# Reading a minibinder's interface with a phage tail assembly protein

The surface our binder covers is built from helices and an adjoining loop, and it mixes hydrophobic side chains with charges of both signs. It belongs to a phage tail assembly protein from Desulfovibrionaceae, possibly one domain of it.

The target: MPQTKEIKSGIPQDDNVFTLSAPYTTPAGEELKEVRPKTRFTVRDMREVNRLTDRPEDYEIAGVAIMCGLPVEDLLDMDARDYMPLRDRFFDLVGAPKVVS

The starting binder, three helices in 65 residues: SYEEDFQRRKKLFFELIKEYGLDLGDDDLLVIESQLKVAFLKGDPVEEMKALAKRLVEERDARRQ

The predicted pose of the binder on its target:
């Protein structure tokens, strides 16, 4: 059975949902168990990231914040093992070639 | 600094692709700059920037049919 289906391991029935490795209590006291990032990153979204920061070194976390609908502070304290896949998704939405033939 | 390095690489990237004959409006430039910021943050930014340049040429060629 080829894995183009990766069925599932119980996580990606919906590629829009990232389940955190453990529950995470944000600085505001909310518990996060999953994040639902955007599936597309639009020109408007890119403009919003640029309004949050004009420093290229801060573009990553600001972009992940816009993608996830979370304040930057929630991402700063997130377990890095959960943050990195979200960052990779953001990189894929902005930097990945759209290979559609 | 990080920002100075990025601005220098951005300038060089746009100078390099200037000869590709791309028809880029303001929104195209915003998208490319965002993609450059992502490329600069990845672990091999030279390869990511090369891939971006290749994609821009491929998109141009596809538009010309």
């Amino acid at each position: 059975m080829p894995q183009t289906k990766e069925i599932k391991s119980g996580i990606p029935q919906d590629d829009n949902v990232f389940t955190l490795s453990a529950p995470y209590t944000t600085p505001a006291g909310e518990e996060l168990k999953e994040v639902r990032p955007k599936t597309r990153f639009t020109v408007r979204d890119m403009r919003e990231v640029n309004r949050l920061t004009d420093r290229p070194e801060d573009y990553e976390i600001a972009g992940v914040a816009i993608m996830c609908g979370l304040p930057v502070e929630d991402l700063l304290d997130m377990d890095a093992r959960d943050y990195m896949p979200l960052r990779d998704r953001f990189f894929d939405l902005v930097g990945a070639p759209k290979v559609v033939s | 600094s990080y920002e100075e390095d990025f601005q220098r690489r951005k300038k060089l990237f746009f100078e390099l692709i200037k000869e590709y004959g791309l028809d880029l409006g303001d929104d195209d430039l915003l998208v490319i700059e965002s993609q450059l910021k992502v490329a600069f943050l990845k672990g091999d930014p030279v390869e990511e920037m090369k891939a971006l340049a290749k994609r821009l040429v491929e998109e141009r060629d596809a538009r010309r049919q």

All structures and binding effects here are computed, and none has been tested experimentally. Each candidate is made from the best design so far, the incumbent, and compared with it.

## Serine 34 to isoleucine

Does serine 34 to isoleucine leave the target bound more firmly? No, less firmly, the prediction says. In the binder's second helix, Ser34 lies against the target's Met46 and hydrogen-bonds to its Tyr59. With isoleucine, no reliable pose emerges, perhaps because a branched, hydroxyl-free side chain crowds this spot. Serine stays.

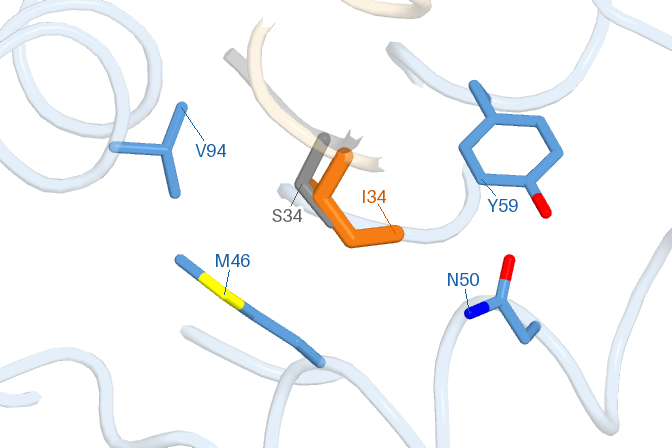
Serine 34 (gray) to isoleucine (orange), with the target's Met46, Asn50, Tyr59 and Val94 in blue. These views use one predicted model apiece and draw its polar contacts as dashes; the text goes by what most predictions agree on, which may be fewer bonds.

## Glutamate 33 to tyrosine

Does glutamate 33 to tyrosine make the binder less effective? No, it is predicted to be more effective, and becomes the incumbent. Neither side chain touches the target steadily, so the effect seems indirect. The binder's Phe13 and Phe14 replace its Tyr2 and Glu3 on the target's Pro56, Tyr2 also leaves the target's Glu57, and the binder's Asp27 reaches the target's Val43.

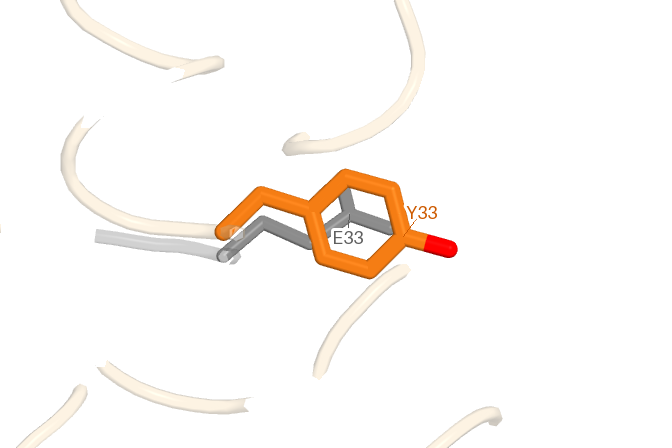
Glutamate 33 to tyrosine, with no target residue near enough to draw.

## Phenylalanine 40 to isoleucine, leucine 41 to phenylalanine, leucine 52 to isoleucine

What should phenylalanine 40 to isoleucine, leucine 41 to phenylalanine and leucine 52 to isoleucine do together? Probably weaken binding greatly, by the model. In the incumbent, Phe40 rests on the target's Pro56, Leu41 on its Glu57, Tyr59, Glu60 and Phe91, and Leu52 on its Ala96. The candidate has no dependable pose and is dropped. All the replacements are hydrophobic, so shape may matter, but we cannot single one out.

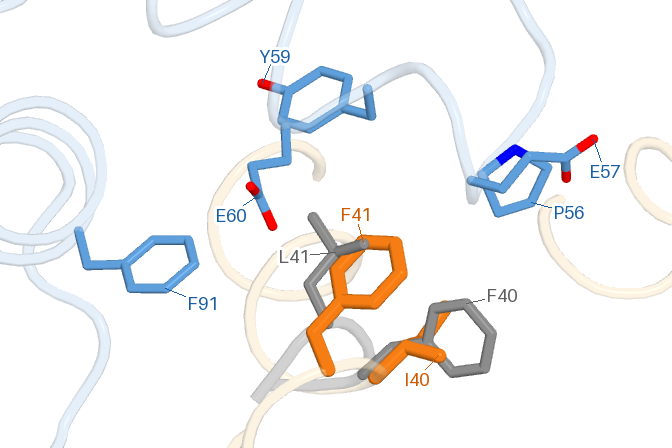
Leucine 41 to phenylalanine and phenylalanine 40 to isoleucine, by the target's Pro56, Tyr59, Glu60 and Phe91.

## Glycine 25 to glutamate

Is complex formation favored or disfavored by glycine 25 to glutamate? Strongly favored in the prediction, so we keep it. This loop residue only grazed the target's Arg47; now its backbone hydrogen-bonds to that arginine, as does the backbone of the binder's Leu24. Replacing flexible glycine may steady the loop. The binder's Ser34 also bonds to the target's Asn50 and its Lys37 meets the target's Pro56, while its Val31 leaves the target's Met46.

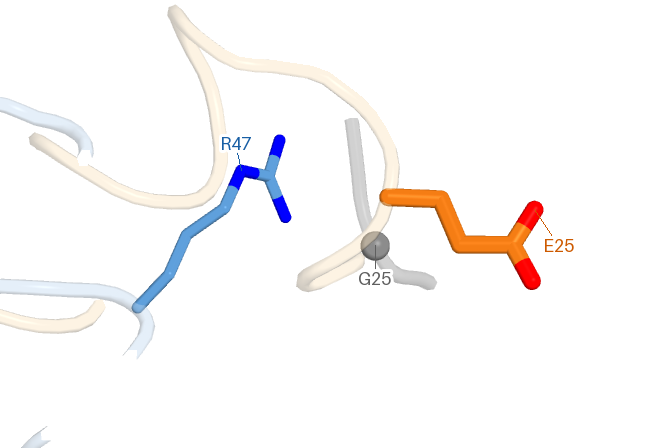
Glycine 25 to glutamate, beside the target's Arg47.

## Tyrosine 33 to glutamine

Would tyrosine 33 to glutamine be expected to raise or lower binding? Lower it, most likely. Tyrosine just brushes the target's Asn50, and glutamine makes no lasting contact. The binder's newly gained Leu24, Ser34 and Lys37 contacts also disappear. Having outperformed both glutamate and glutamine, the ring may help position its neighbors, and it stays.

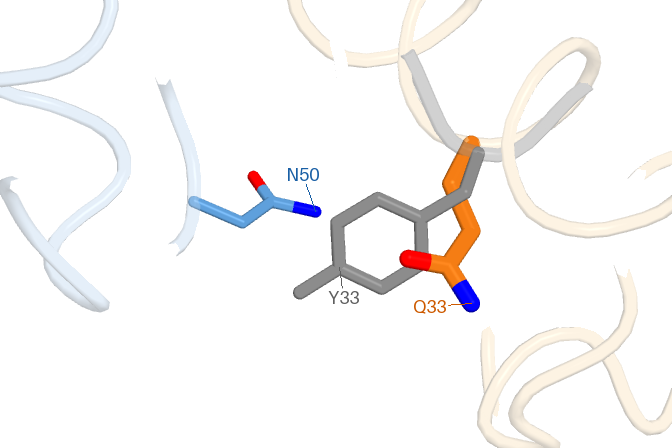
Tyrosine 33 to glutamine, near the target's Asn50.

## Leucine 52 to glutamine

Is the target held more firmly after leucine 52 to glutamine? No, about as firmly, as modeled. This third-helix position loosens its contact with the target's Ala96, while the binder's Val31 returns to the target's Met46. The leucine contact seems dispensable, but the incumbent stands.

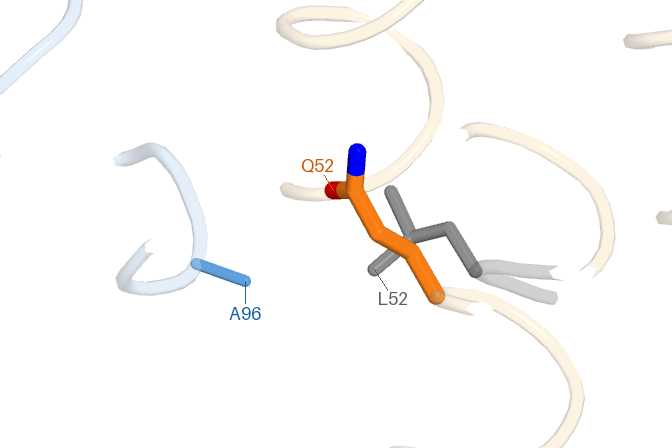
Leucine 52 to glutamine, next to the target's Ala96.

## Arginine 55 to valine

Does arginine 55 to valine render the binder less effective? Yes, it is predicted to. The binder's Arg55 hydrogen-bonds to the backbone of the target's Pro97 and lies along its Val99. Valine, short and nonpolar, loses the bond and scarcely reaches Val99. The binder's Leu24 bond to the target's Arg47 and its Ser34 bond to the target's Asn50 also go, though Val31 regains its contact. We keep arginine.

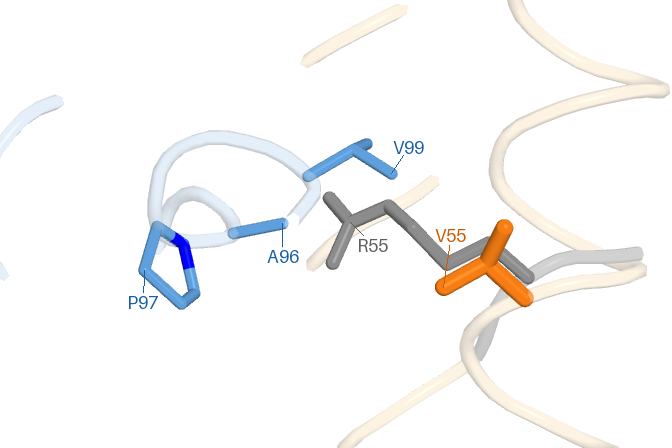
Arginine 55 to valine, with the target's Ala96, Pro97 and Val99.

## Lysine 42 to histidine

What would you expect from lysine 42 to histidine? Probably much weaker binding, the model says, so lysine remains. Both residues lie on the target's Phe91, and histidine should ease repulsion from its nearby Lys98. The only contact lost is between the binder's Ser34 and the target's Asn50, which hardly explains so large a drop.

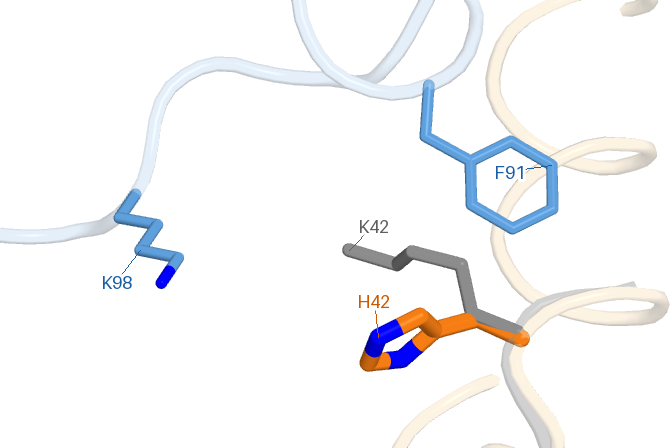
Lysine 42 to histidine, with the target's Phe91 and Lys98.

## Phenylalanine 14 to lysine, leucine 29 to aspartate, lysine 37 to methionine

Do phenylalanine 14 to lysine, leucine 29 to aspartate and lysine 37 to methionine favor the complex or disfavor it? They are predicted to favor it strongly, and all are carried forward. Position 14 stays on the target's Pro56, and position 29 remains without steady contact. Met37 gives up lysine's hydrogen bond to the target's Asn50 but still covers its Pro56 and Tyr59, rings that plausibly suit an uncharged chain. The binder's Val31 regains the target's Met46, and its Ser34 releases the target's Asn50. The credit belongs to the set.

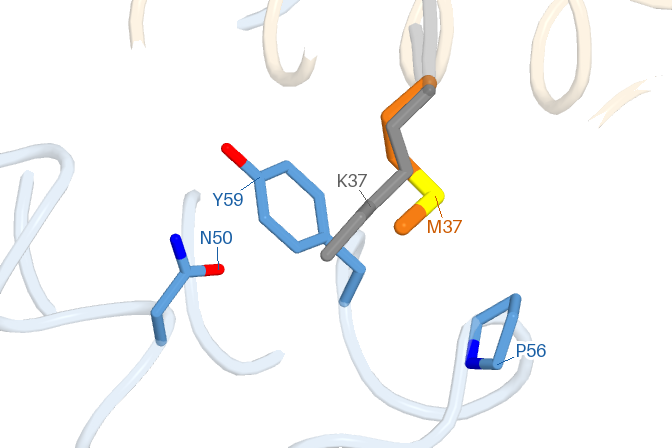
Lysine 37 to methionine, among the target's Asn50, Pro56 and Tyr59.

## Valine 31 to alanine

Should valine 31 to alanine raise or lower binding? Lower it sharply, by prediction. Valine nestles against the target's Met46, which alanine hardly reaches. Lost hydrophobic packing is a likely cause, though this contact has come and gone in earlier candidates. Valine stays.

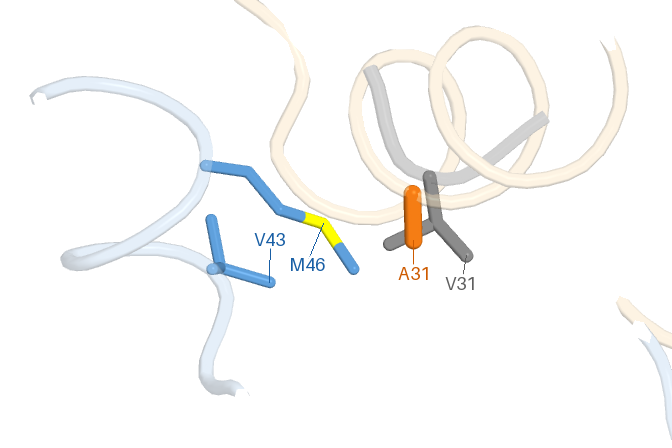
Valine 31 to alanine, facing the target's Val43 and Met46.

## Lysine 10 to valine, methionine 37 to leucine, leucine 52 to isoleucine

Do lysine 10 to valine, methionine 37 to leucine and leucine 52 to isoleucine give a firmer hold? No, the modeled hold is looser, and the incumbent stands. Val10 cannot form lysine's salt bridge with the target's Glu57. Leu37 keeps methionine's partners, while Ile52 only skims the target's Ala96. The binder's Phe40 leaves the target's Pro56, and its Gln35 gains the target's Gly95. The salt bridge is a plausible culprit, but is not isolated.

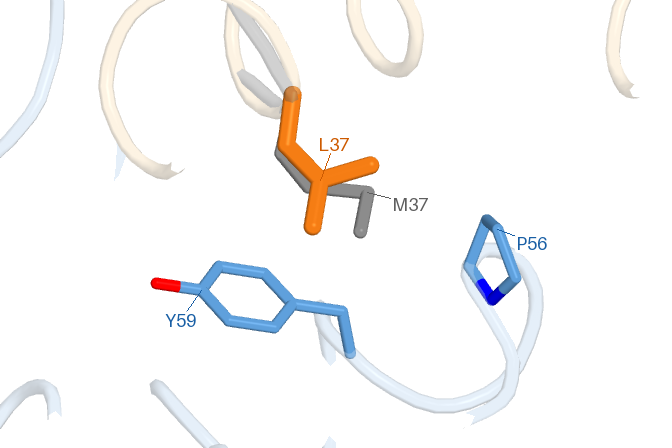
Methionine 37 to leucine, against the target's Pro56 and Tyr59.

## Lysine 10 to arginine, phenylalanine 13 to tyrosine, leucine 56 to aspartate

Is the binder less effective with lysine 10 to arginine, phenylalanine 13 to tyrosine and leucine 56 to aspartate? Yes, far less in the prediction, so none is kept. Arg10 retains the salt bridge and adds the target's Pro56, Tyr13 adds a hydrogen bond to its Tyr59, and the binder's Tyr33 settles on the target's Asn50. But Asp56 loses leucine's faint touch on the target's Ala96, and the binder's Val31, Val38 and Leu52 leave the target's Met46, Gly95 and Ala96, respectively. Gains at one end may cost packing elsewhere.

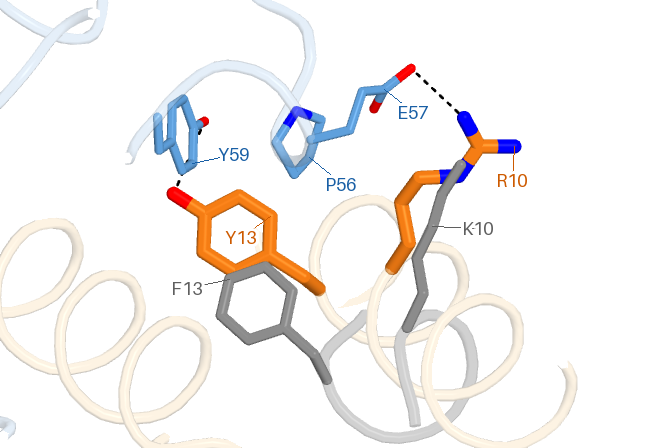
Lysine 10 to arginine and phenylalanine 13 to tyrosine, with the target's Pro56, Glu57 and Tyr59.

## Methionine 37 to arginine

What might methionine 37 to arginine do to binding? Probably weaken it greatly, according to the model. Arginine meets the same target residues, Pro56 and Tyr59, so the contacts give no explanation. Its broad, charged tip may be costly to bury. Methionine stays.

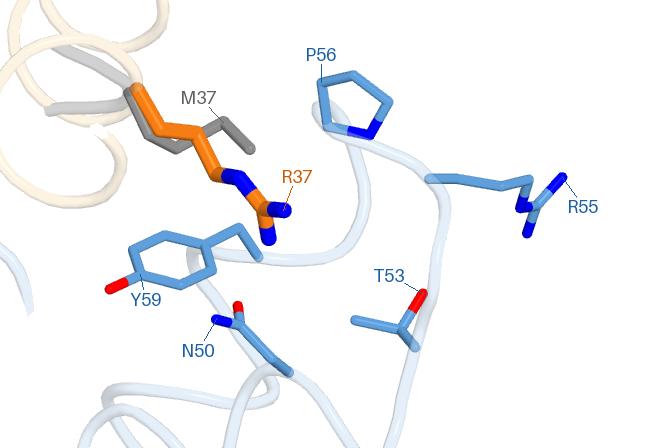
Methionine 37 to arginine, among the target's Asn50, Thr53, Arg55, Pro56 and Tyr59.

## Methionine 37 to tryptophan

Is the complex favored or disfavored by methionine 37 to tryptophan? Heavily disfavored, as computed, and the candidate is set aside. Methionine fits against the target's Pro56 and Tyr59, whereas tryptophan yields no trustworthy pose. With the arginine result, this suggests that the site prefers a slender side chain.

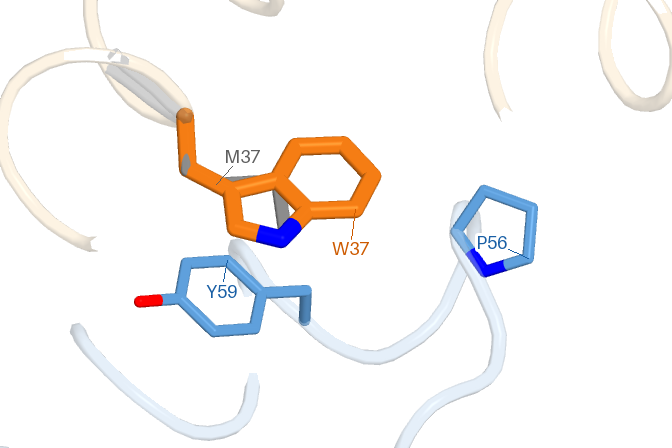
Methionine 37 to tryptophan, by the target's Pro56 and Tyr59.

## Serine 34 to aspartate

Would serine 34 to aspartate raise or lower predicted binding? Lower it greatly, most likely. Serine's fit against the target's Met46 and Tyr59 gives way to an uncertain pose, as with isoleucine. Since both a nonpolar and a charged replacement fare poorly, serine's small size and hydroxyl probably matter, and it remains.

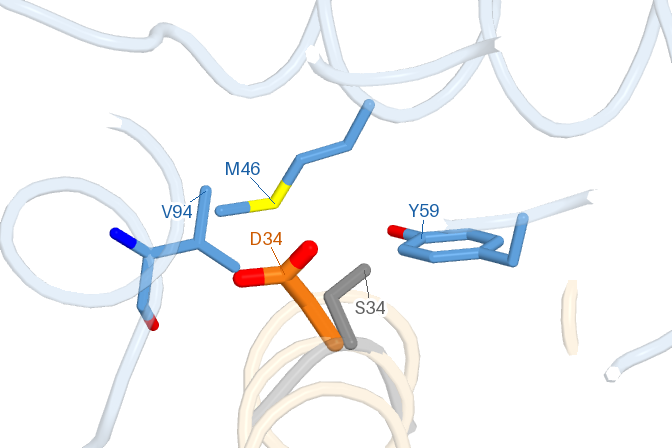
Serine 34 to aspartate, laid onto the incumbent's pose by the target's Met46, Tyr59 and Val94.

## Leucine 41 to glutamate

Does leucine 41 to glutamate leave the target more firmly bound? No, far less firmly by prediction, so leucine stays. It sits among the target's Tyr59, Glu60 and Phe91, and the model cannot place the mutant with confidence. A carboxylate here would presumably be partly buried beside a like charge.

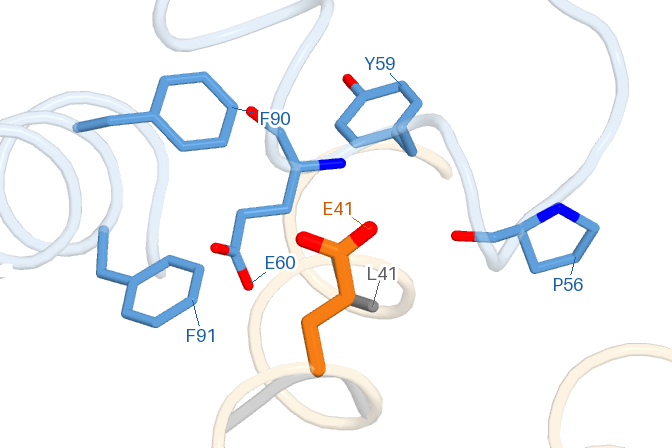
Leucine 41 to glutamate, laid onto the incumbent's pose among the target's Tyr59, Glu60, Phe90 and Phe91.

## Aspartate 26 to glutamine

Does aspartate 26 to glutamine make the binder less effective? No, it is predicted to be about equally effective. Either loop residue only brushes the target's Arg47, so this charge seems to contribute little. The incumbent stands.

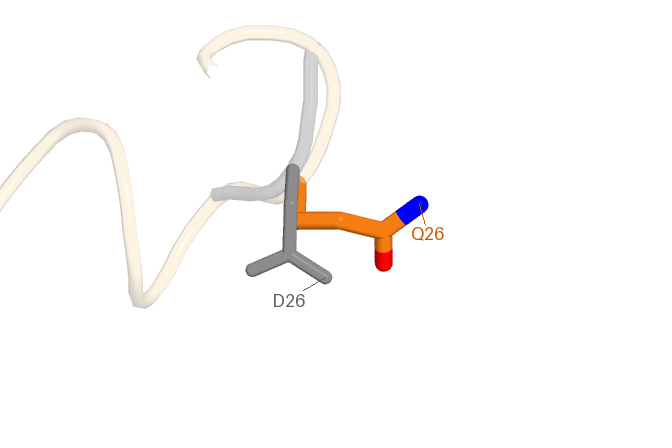
Aspartate 26 to glutamine, with no target residue within drawing range.

## Lysine 14 to tyrosine

What do you expect lysine 14 to tyrosine to do? Probably weaken binding greatly, the model indicates, so lysine stays. Lysine lies on the target's Pro56, whereas tyrosine only grazes its Asp54, and the binder shifts position. Phenylalanine once sat on Pro56 too, so the ring alone is an unlikely cause; the hydroxyl or the changed surroundings may be responsible.

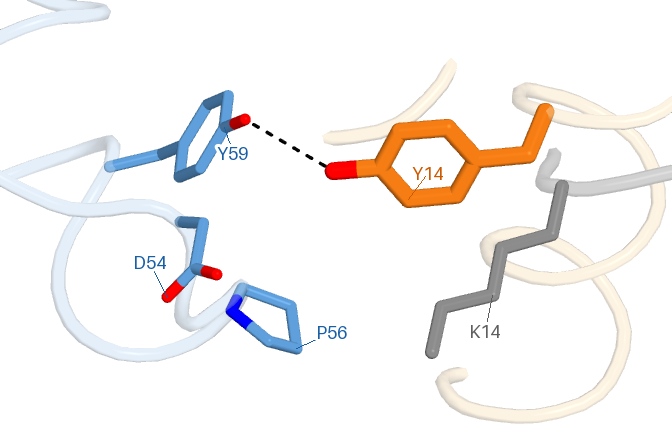
Lysine 14 to tyrosine, near the target's Asp54, Pro56 and Tyr59.

## What this target wants from a binder

The best design carries phenylalanine 14 to lysine, glycine 25 to glutamate, leucine 29 to aspartate, glutamate 33 to tyrosine and lysine 37 to methionine. It is predicted to bind far better than the start, with a confidently modeled interface.

Its sequence: SYEEDFQRRKKLFKELIKEYGLDLEDDDDLVIYSQLMVAFLKGDPVEEMKALAKRLVEERDARRQ

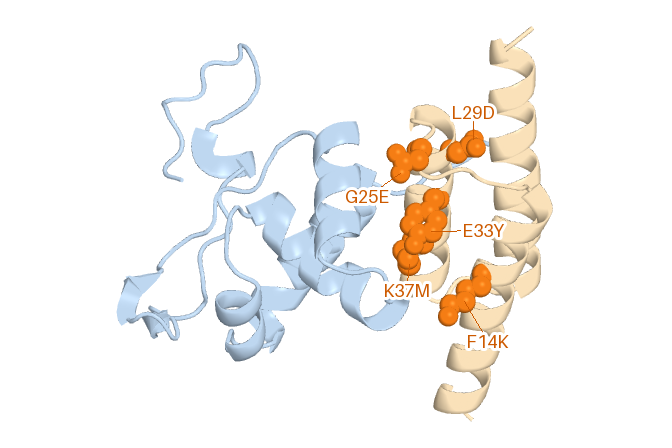
The whole final complex, target pale blue and binder pale orange, with side chains that differ from the start as orange spheres.

The predictions favor a closely fitted second helix: hydrophobic Val31 on the target's Met46, small Ser34 bonded to its Tyr59, slender Met37 over its Pro56 and Tyr59, and Leu41 and Lys42 against its Phe91. The binder's Val38 and Phe40 extend this packing, though neither is changed alone, and its Tyr33 seems to help indirectly.

Around that core, they favor polar anchors. The binder's Leu24 and Glu25 backbones and its Asp27 side chain engage the target's Arg47, its Lys10 pairs with the target's Glu57, and its long Arg55 reaches the backbone of the target's Pro97. Binder positions 26 and 52 each tolerate glutamine.

The predictions argue against enlarging position 34, shrinking 31 or 55, and placing an acid at 41, a bulky side chain at 37, histidine at 42 or tyrosine at 14.